Biochemist: The target is the KH-like domain of the GTPase Der from Caldicellulosiruptor saccharolyticus: RRITTGQINDVLAEATTIYQPPSDKGKQLKIYYMTQVGEKPPKMAIFVNDKDLFHFSYQRYIENYLRKTFDFTGVPIVFLIREKG

The starting minibinder has 84 residues: MSESFEELRALAREYVREQGIDPDSPEGLRRTSPIGVLAFAAEFAEESEEVSDLVFEFFDEAPADRAEEFDAYERRVDELIARQ

The two are predicted to dock like this:
Amino acid sequence: RRITTGQINDVLAEATTIYQPPSDKGKQLKIYYMTQVGEKPPKMAIFVNDKDLFHFSYQRYIENYLRKTFDFTGVPIVFLIREKG
Amino acid sequence: MSESFEELRALAREYVREQGIDPDSPEGLRRTSPIGVLAFAAEFAEESEEVSDLVFEFFDEAPADRAEEFDAYERRVDELIARQ
């Protein structure tokens, strides 16, 4: 099943408002966009300013938020994280 | 869609052709739909400065306004494929 890009980015905005992205060395993680690019398994492309700022704990927060919102219970989610080059 | 996105789509269509797939076939339409173009960009952004520059330029231009337009185009592609 594919979740619409609008639904995903609305949820992302909500999630990042509740728990703001981390900052390190005066640079805050910026998540430009996230969209589902695969279904078997669900695969999420995430475009960020710096992959090193996308700490595992924050990625897990985003993953858990998606699972809670869209009922991915028991389904692996693959994240493809791409940084601005 | 923006200029940067349309340039990305043109690159994705060329890639689909290089793989021996008709870009206007159901598989080609799926691979070059808005989601297909972003999947293409995710695959090639680390090895192509052109792809990376285009996808991040697209996000800088109007990221929030594009989600609804993306979803509309995806629905249109789904409809075209369903007519198979």

Where does it sit?

Structural biologist: Against the target strands carrying Y32, Y33, V37, F47 and R82, and the helix beginning at T5. All structures and binding effects here are predictions and may be mistaken.

Biochemist: What do the binder changes A42W and P63V do?

Structural biologist: They rank far worse. A42, in helix 3, makes a backbone hydrogen bond to target R82, while loop residue P63 has no lasting contact. The variant has no reliable placement, perhaps because tryptophan crowds the interface.

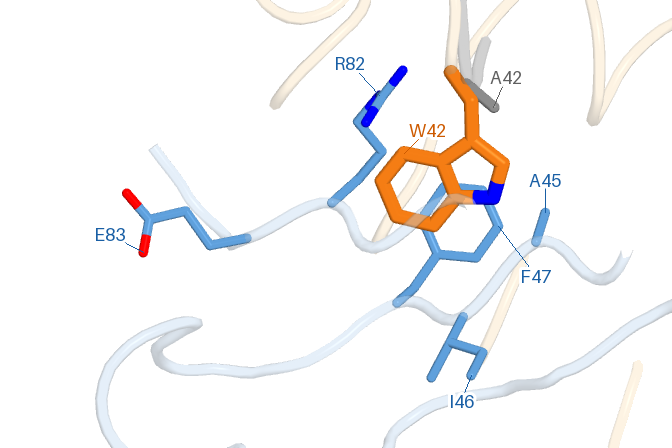
A42W overlaid on the earlier pose, with the old side chain gray, the new orange, and target residues including F47 and R82 blue. In every panel, a dashed line is a polar contact in that particular model; the description keeps to bonds found in a majority of the models.

Biochemist: And E46D, D60Y and A67E?

Structural biologist: They are expected to hurt greatly, so the starting design remains the current lead. E46 forms salt bridges with target K51 and R82, D60 pairs with target K84, and A67 rests against target T5. No dependable pose emerges afterward. Shortening one acid and removing another may disrupt that charge pairing.

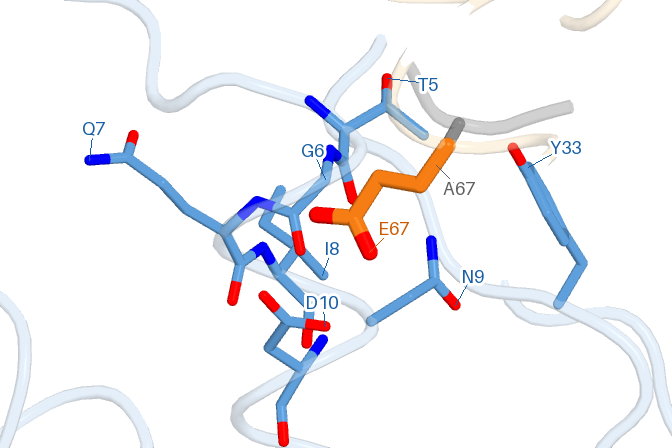
A67E overlaid near target T5, G6 and N9.

Biochemist: What about E18S, V51I and F56Y?

Structural biologist: This round ranks better and becomes the current lead. In helix 4, Y56 keeps phenylalanine's packing against target Y32, F47, E83 and K84, and adds hydrogen bonds to the target backbone at R82 and K84. Positions 18 and 51 make no steady contact, so the new hydroxyl is a plausible but unisolated cause. Elsewhere, A42 gains target F47, while E46 and D60 lose their salt bridges to target R82 and K84, respectively.

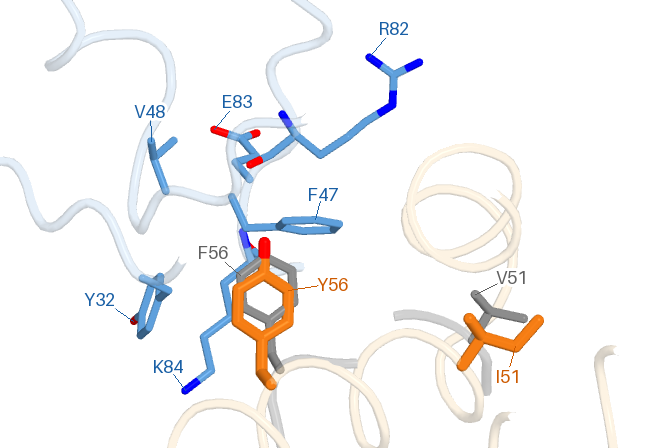
F56Y and V51I, with target F47, R82 and K84.

Biochemist: How do S2T, E7R, V55A and E68D fare?

Structural biologist: They are expected to help, and all carry forward. Shrinking V55 in helix 4 removes its contact with target F47, but A41 now meets that ring, and S52 hydrogen-bonds to the backbone of target G85. The other changed positions lack steady contacts. Alanine may let the helices settle differently.

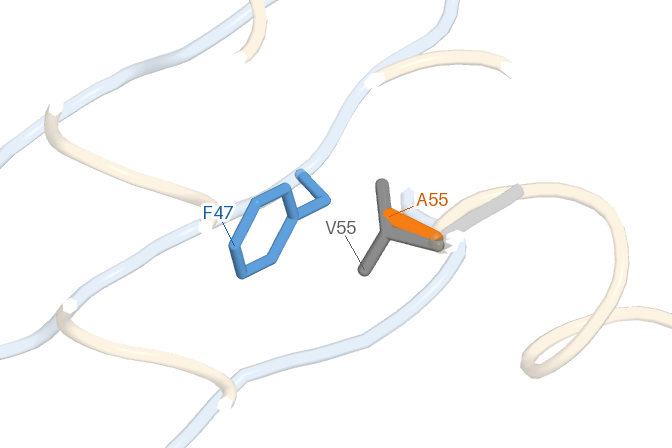
V55A beside target F47.

Biochemist: And I35S, Y56V, F58Q and F70L?

Structural biologist: That variant ranks worse. Valine keeps some packing but loses Y56's hydrogen bonds. I35 lay against target R2 and V37, whereas serine only grazes R2. F58 and F70 both packed against target Y33; glutamine merely brushes it, and leucine loses steady contact altogether. The pose shifts, and new contacts from binder A45 and E46 apparently fail to compensate.

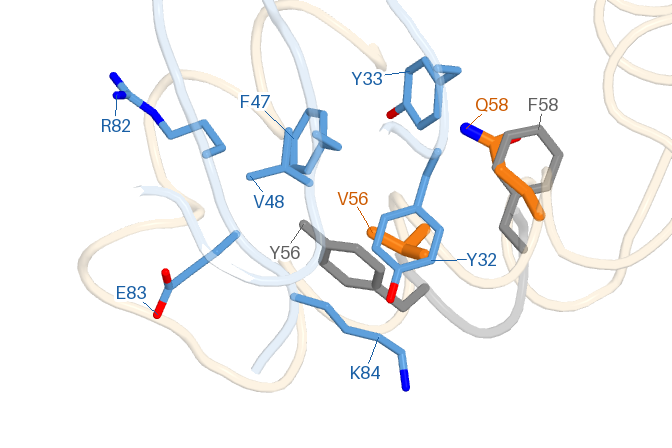
Y56V and F58Q, with target Y32, Y33 and F47.

Biochemist: What comes of A62L and E74D?

Structural biologist: The pair is predicted to be beneficial and joins the current lead. Loop residue A62 hardly reached target Y33, but L62 hydrogen-bonds to it through its backbone. D71 also gains a hydrogen bond to target T4, while position 74 stays off the interface. Leucine's side chain cannot hydrogen-bond, so the loop may have adjusted.

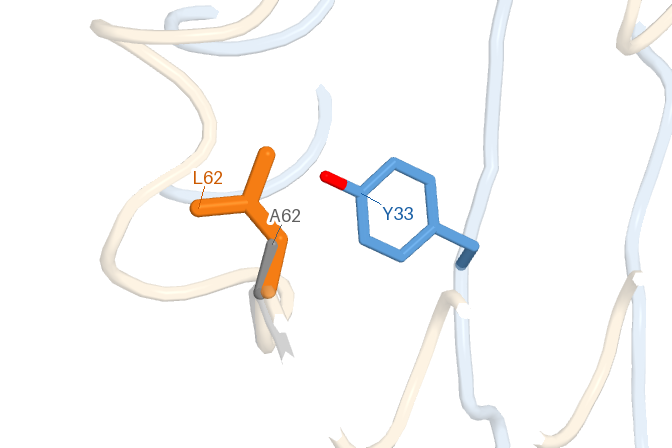
A62L beside target Y33.

Biochemist: How about S52N, A67Y, D68N and D71Q?

Structural biologist: They are expected to reduce affinity sharply. In helix 5, D71 hydrogen-bonds to target T4 and the backbone of T5 and G6, with binder A67 and D68 close by. Aspartate suits the exposed amides at a helix's start. The variant has no trustworthy pose, perhaps from losing that charge, crowding target T5 with tyrosine, or disturbing S52's hydrogen bond.

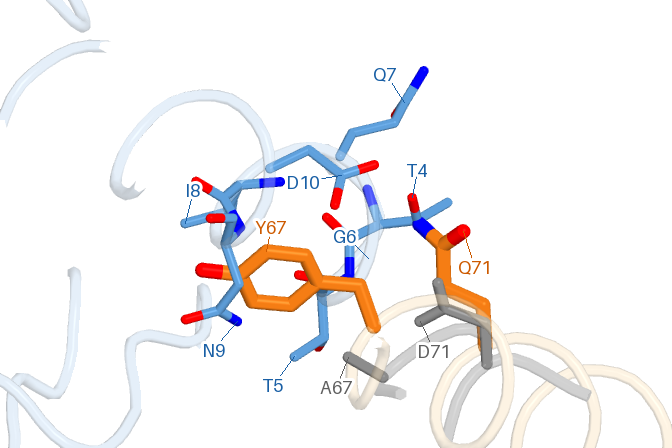
D71Q and A67Y overlaid near target T4, T5 and G6.

Biochemist: And A39G, A41P, F59I and L62F?

Structural biologist: They are far inferior by the score. A39 touches target V37, A41 touches target F47, F59 spans target Y32, Y33 and F47, and L62 bonds to target Y33. The new contacts are uncertain. Glycine and proline could destabilize helix 3, and isoleucine may cover the aromatic patch poorly.

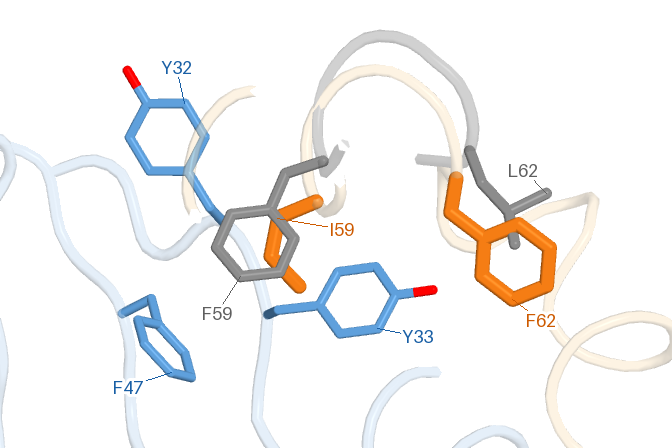
F59I and L62F overlaid near target Y32, Y33 and F47.

Biochemist: What happens with L38H, F70E and D71L?

Structural biologist: They are predicted to be strongly deleterious. L38 lies against target Y33 and T35, and F70 against target T5 and Y33. Polar replacements probably suit that packing badly, and leucine cannot reproduce D71's side-chain hydrogen bonds, though no reliable pose shows this.

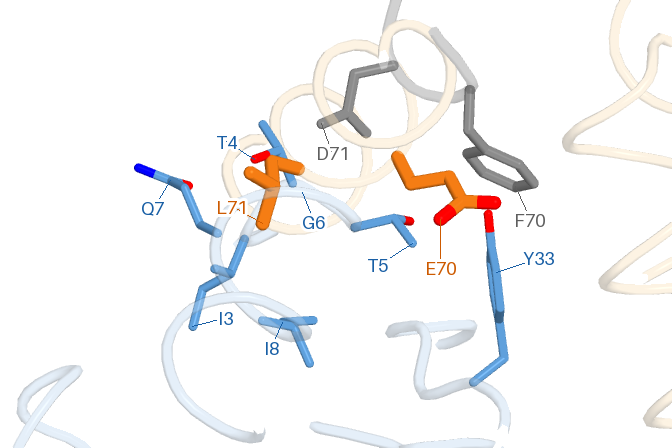
D71L and F70E overlaid near target T4, T5 and Y33.

Biochemist: And A39Y, A42W and D71K?

Structural biologist: This round ranks far worse, with the binder's placement unresolved. Large rings replace alanines that fit against target V37 and F47, which suggests crowding. Lysine also reverses the charge facing the start of the target helix.

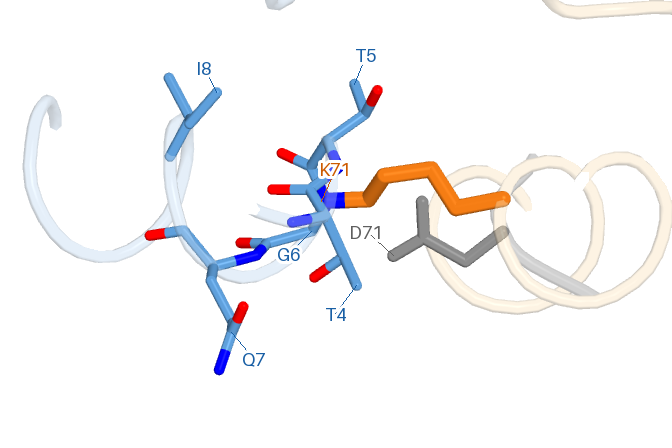
D71K overlaid near target T4, T5 and G6.

Biochemist: What of L38Y, A41S, E46P and A64M?

Structural biologist: They are expected to hurt badly. In the current lead, L38 and A41 face the target strands, E46 again bridges both target K51 and R82, and loop residue A64 nestles against target N9 and Y33. The variant's pose is doubtful. Lost charge, a proline in helix 3 or added bulk could each contribute.

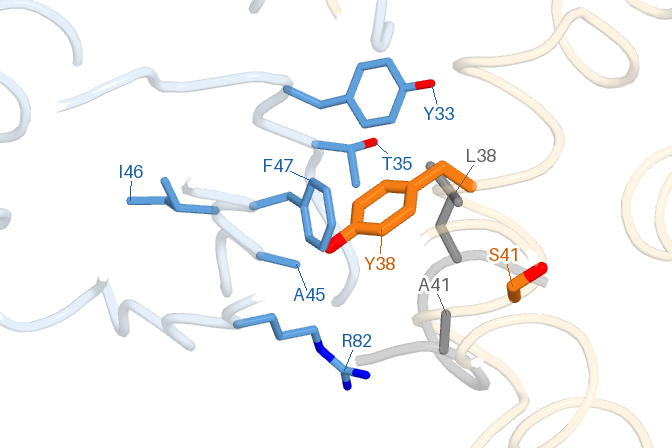
L38Y and A41S, with target Y33, T35 and F47.

Biochemist: How do I35L and D60A compare?

Structural biologist: They rank far worse, leaving no convincing pose. I35, in helix 3, contacts target R2 and V37, while D60 now only brushes target Y32. Those contacts do not readily explain so large an effect.

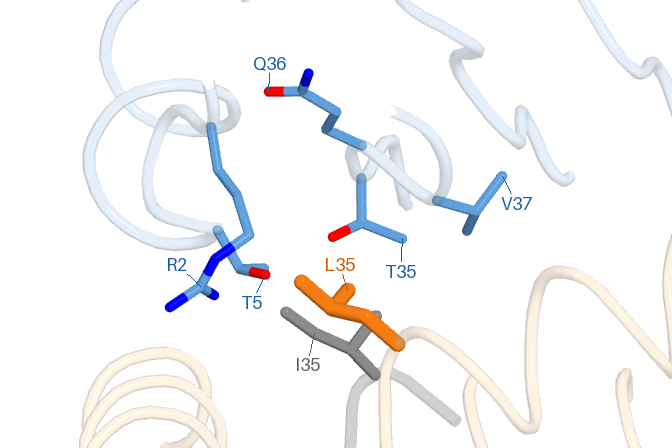
I35L near target R2 and V37.

Biochemist: And I35A, Y56F, D68S and R83E?

Structural biologist: Together they are expected to reduce affinity greatly. F56 keeps the ring packing but loses the hydrogen bonds to the target backbone at V48, R82 and K84. A35 loses target V37 and only skims target R2, and D71 stops packing against target T5. Contacts at 68 and 83 remain marginal or absent, so the losses at 35 and 56 look likelier causes.

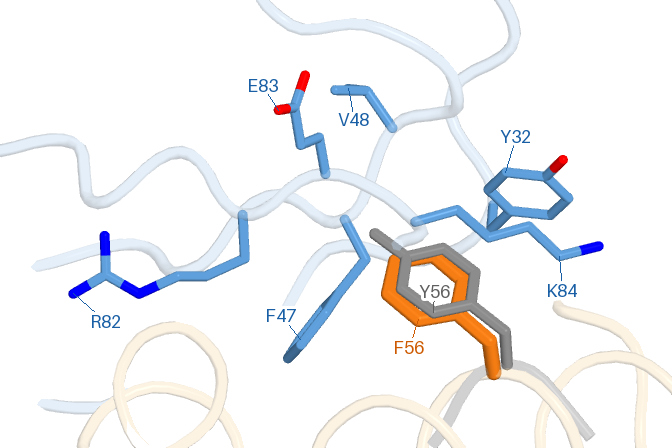
Y56F with target V48, R82 and K84.

Biochemist: What about E46P with Y56F?

Structural biologist: That pair is predicted to be highly deleterious. Proline still touches target R82 but loses the salt bridges, phenylalanine again lacks tyrosine's hydrogen bonds, and L62's bond to target Y33 disappears. Since the packing survives, the polar contacts seem important, though neither change is isolated.

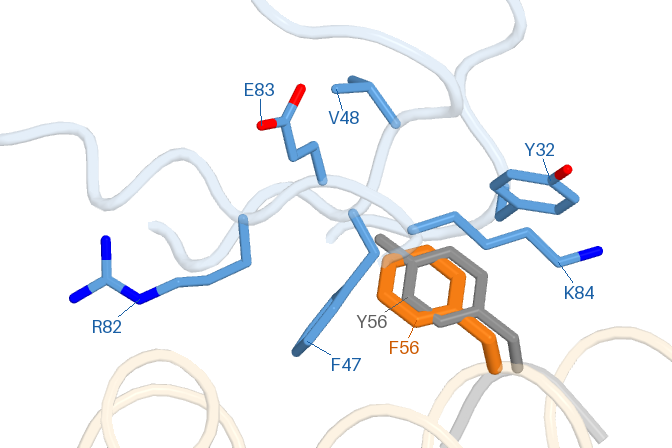
Y56F among target Y32, F47, R82 and K84.

Biochemist: And Y56L, F58I and F59H?

Structural biologist: They rank far worse than the current lead. The original helix 4 rings together cover target Y32, Y33 and F47. Aliphatic side chains and a smaller, more polar histidine probably match that surface poorly, but the variant cannot be placed reliably.

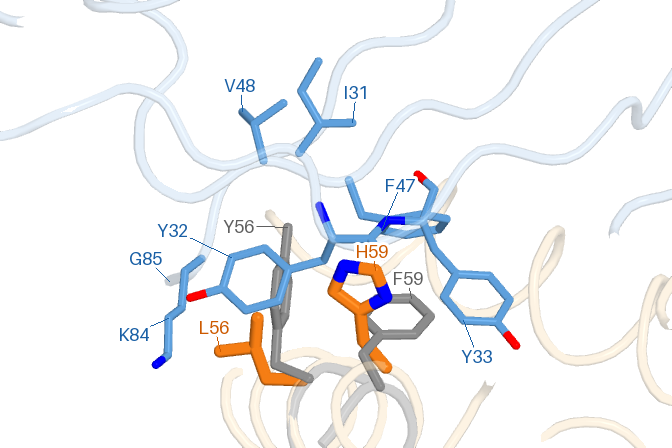
Y56L and F59H overlaid near target Y32, Y33 and F47.

Biochemist: What do A42E and A64M do?

Structural biologist: They are expected to hurt severely, and the pose becomes uncertain. Glutamate may bury a charge where A42 meets target F47, and methionine may overfill A64's space beside target N9 and Y33.

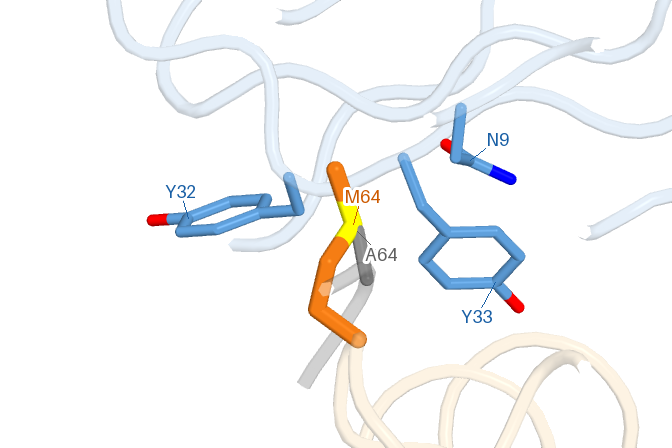
A64M near target N9, Y32 and Y33.

Biochemist: Which design is best overall?

Structural biologist: The one carrying S2T, E7R, E18S, V51I, V55A, F56Y, A62L, E68D and E74D, which ranks far better than the start and has a confidently predicted interface: MTESFERLRALAREYVRSQGIDPDSPEGLRRTSPIGVLAFAAEFAEESEEISDLAYEFFDELPADRADEFDAYDRRVDELIARQ

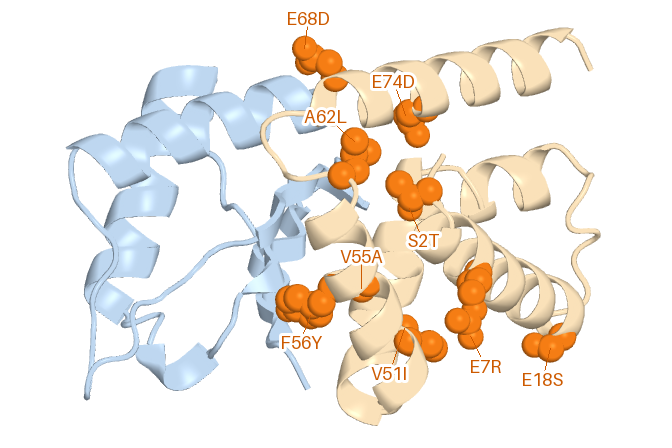
The final complex, with the target pale blue, the binder pale orange and side chains that differ from the start as orange spheres.

Biochemist: So what does this target want from a binder?

Structural biologist: The predictions favor aromatic rings at binder positions 56, 58, 59 and 70, against target Y32, Y33 and F47, with tyrosine at 56 to reach the target backbone. They favor glutamate at 46 for target K51 and R82, and aspartate at 71 for the start of the target helix. Binder I35 and L38 add hydrophobic packing, S52 and the L62 backbone add hydrogen bonds, and alanines at 39, 41, 42, 64 and 67 appear to allow a close fit.

Because the changes come in groups, these individual preferences are inferences. They argue against bulk or charge at those alanines, proline in helix 3, and removing the rings, the two acids or Y56's hydroxyl.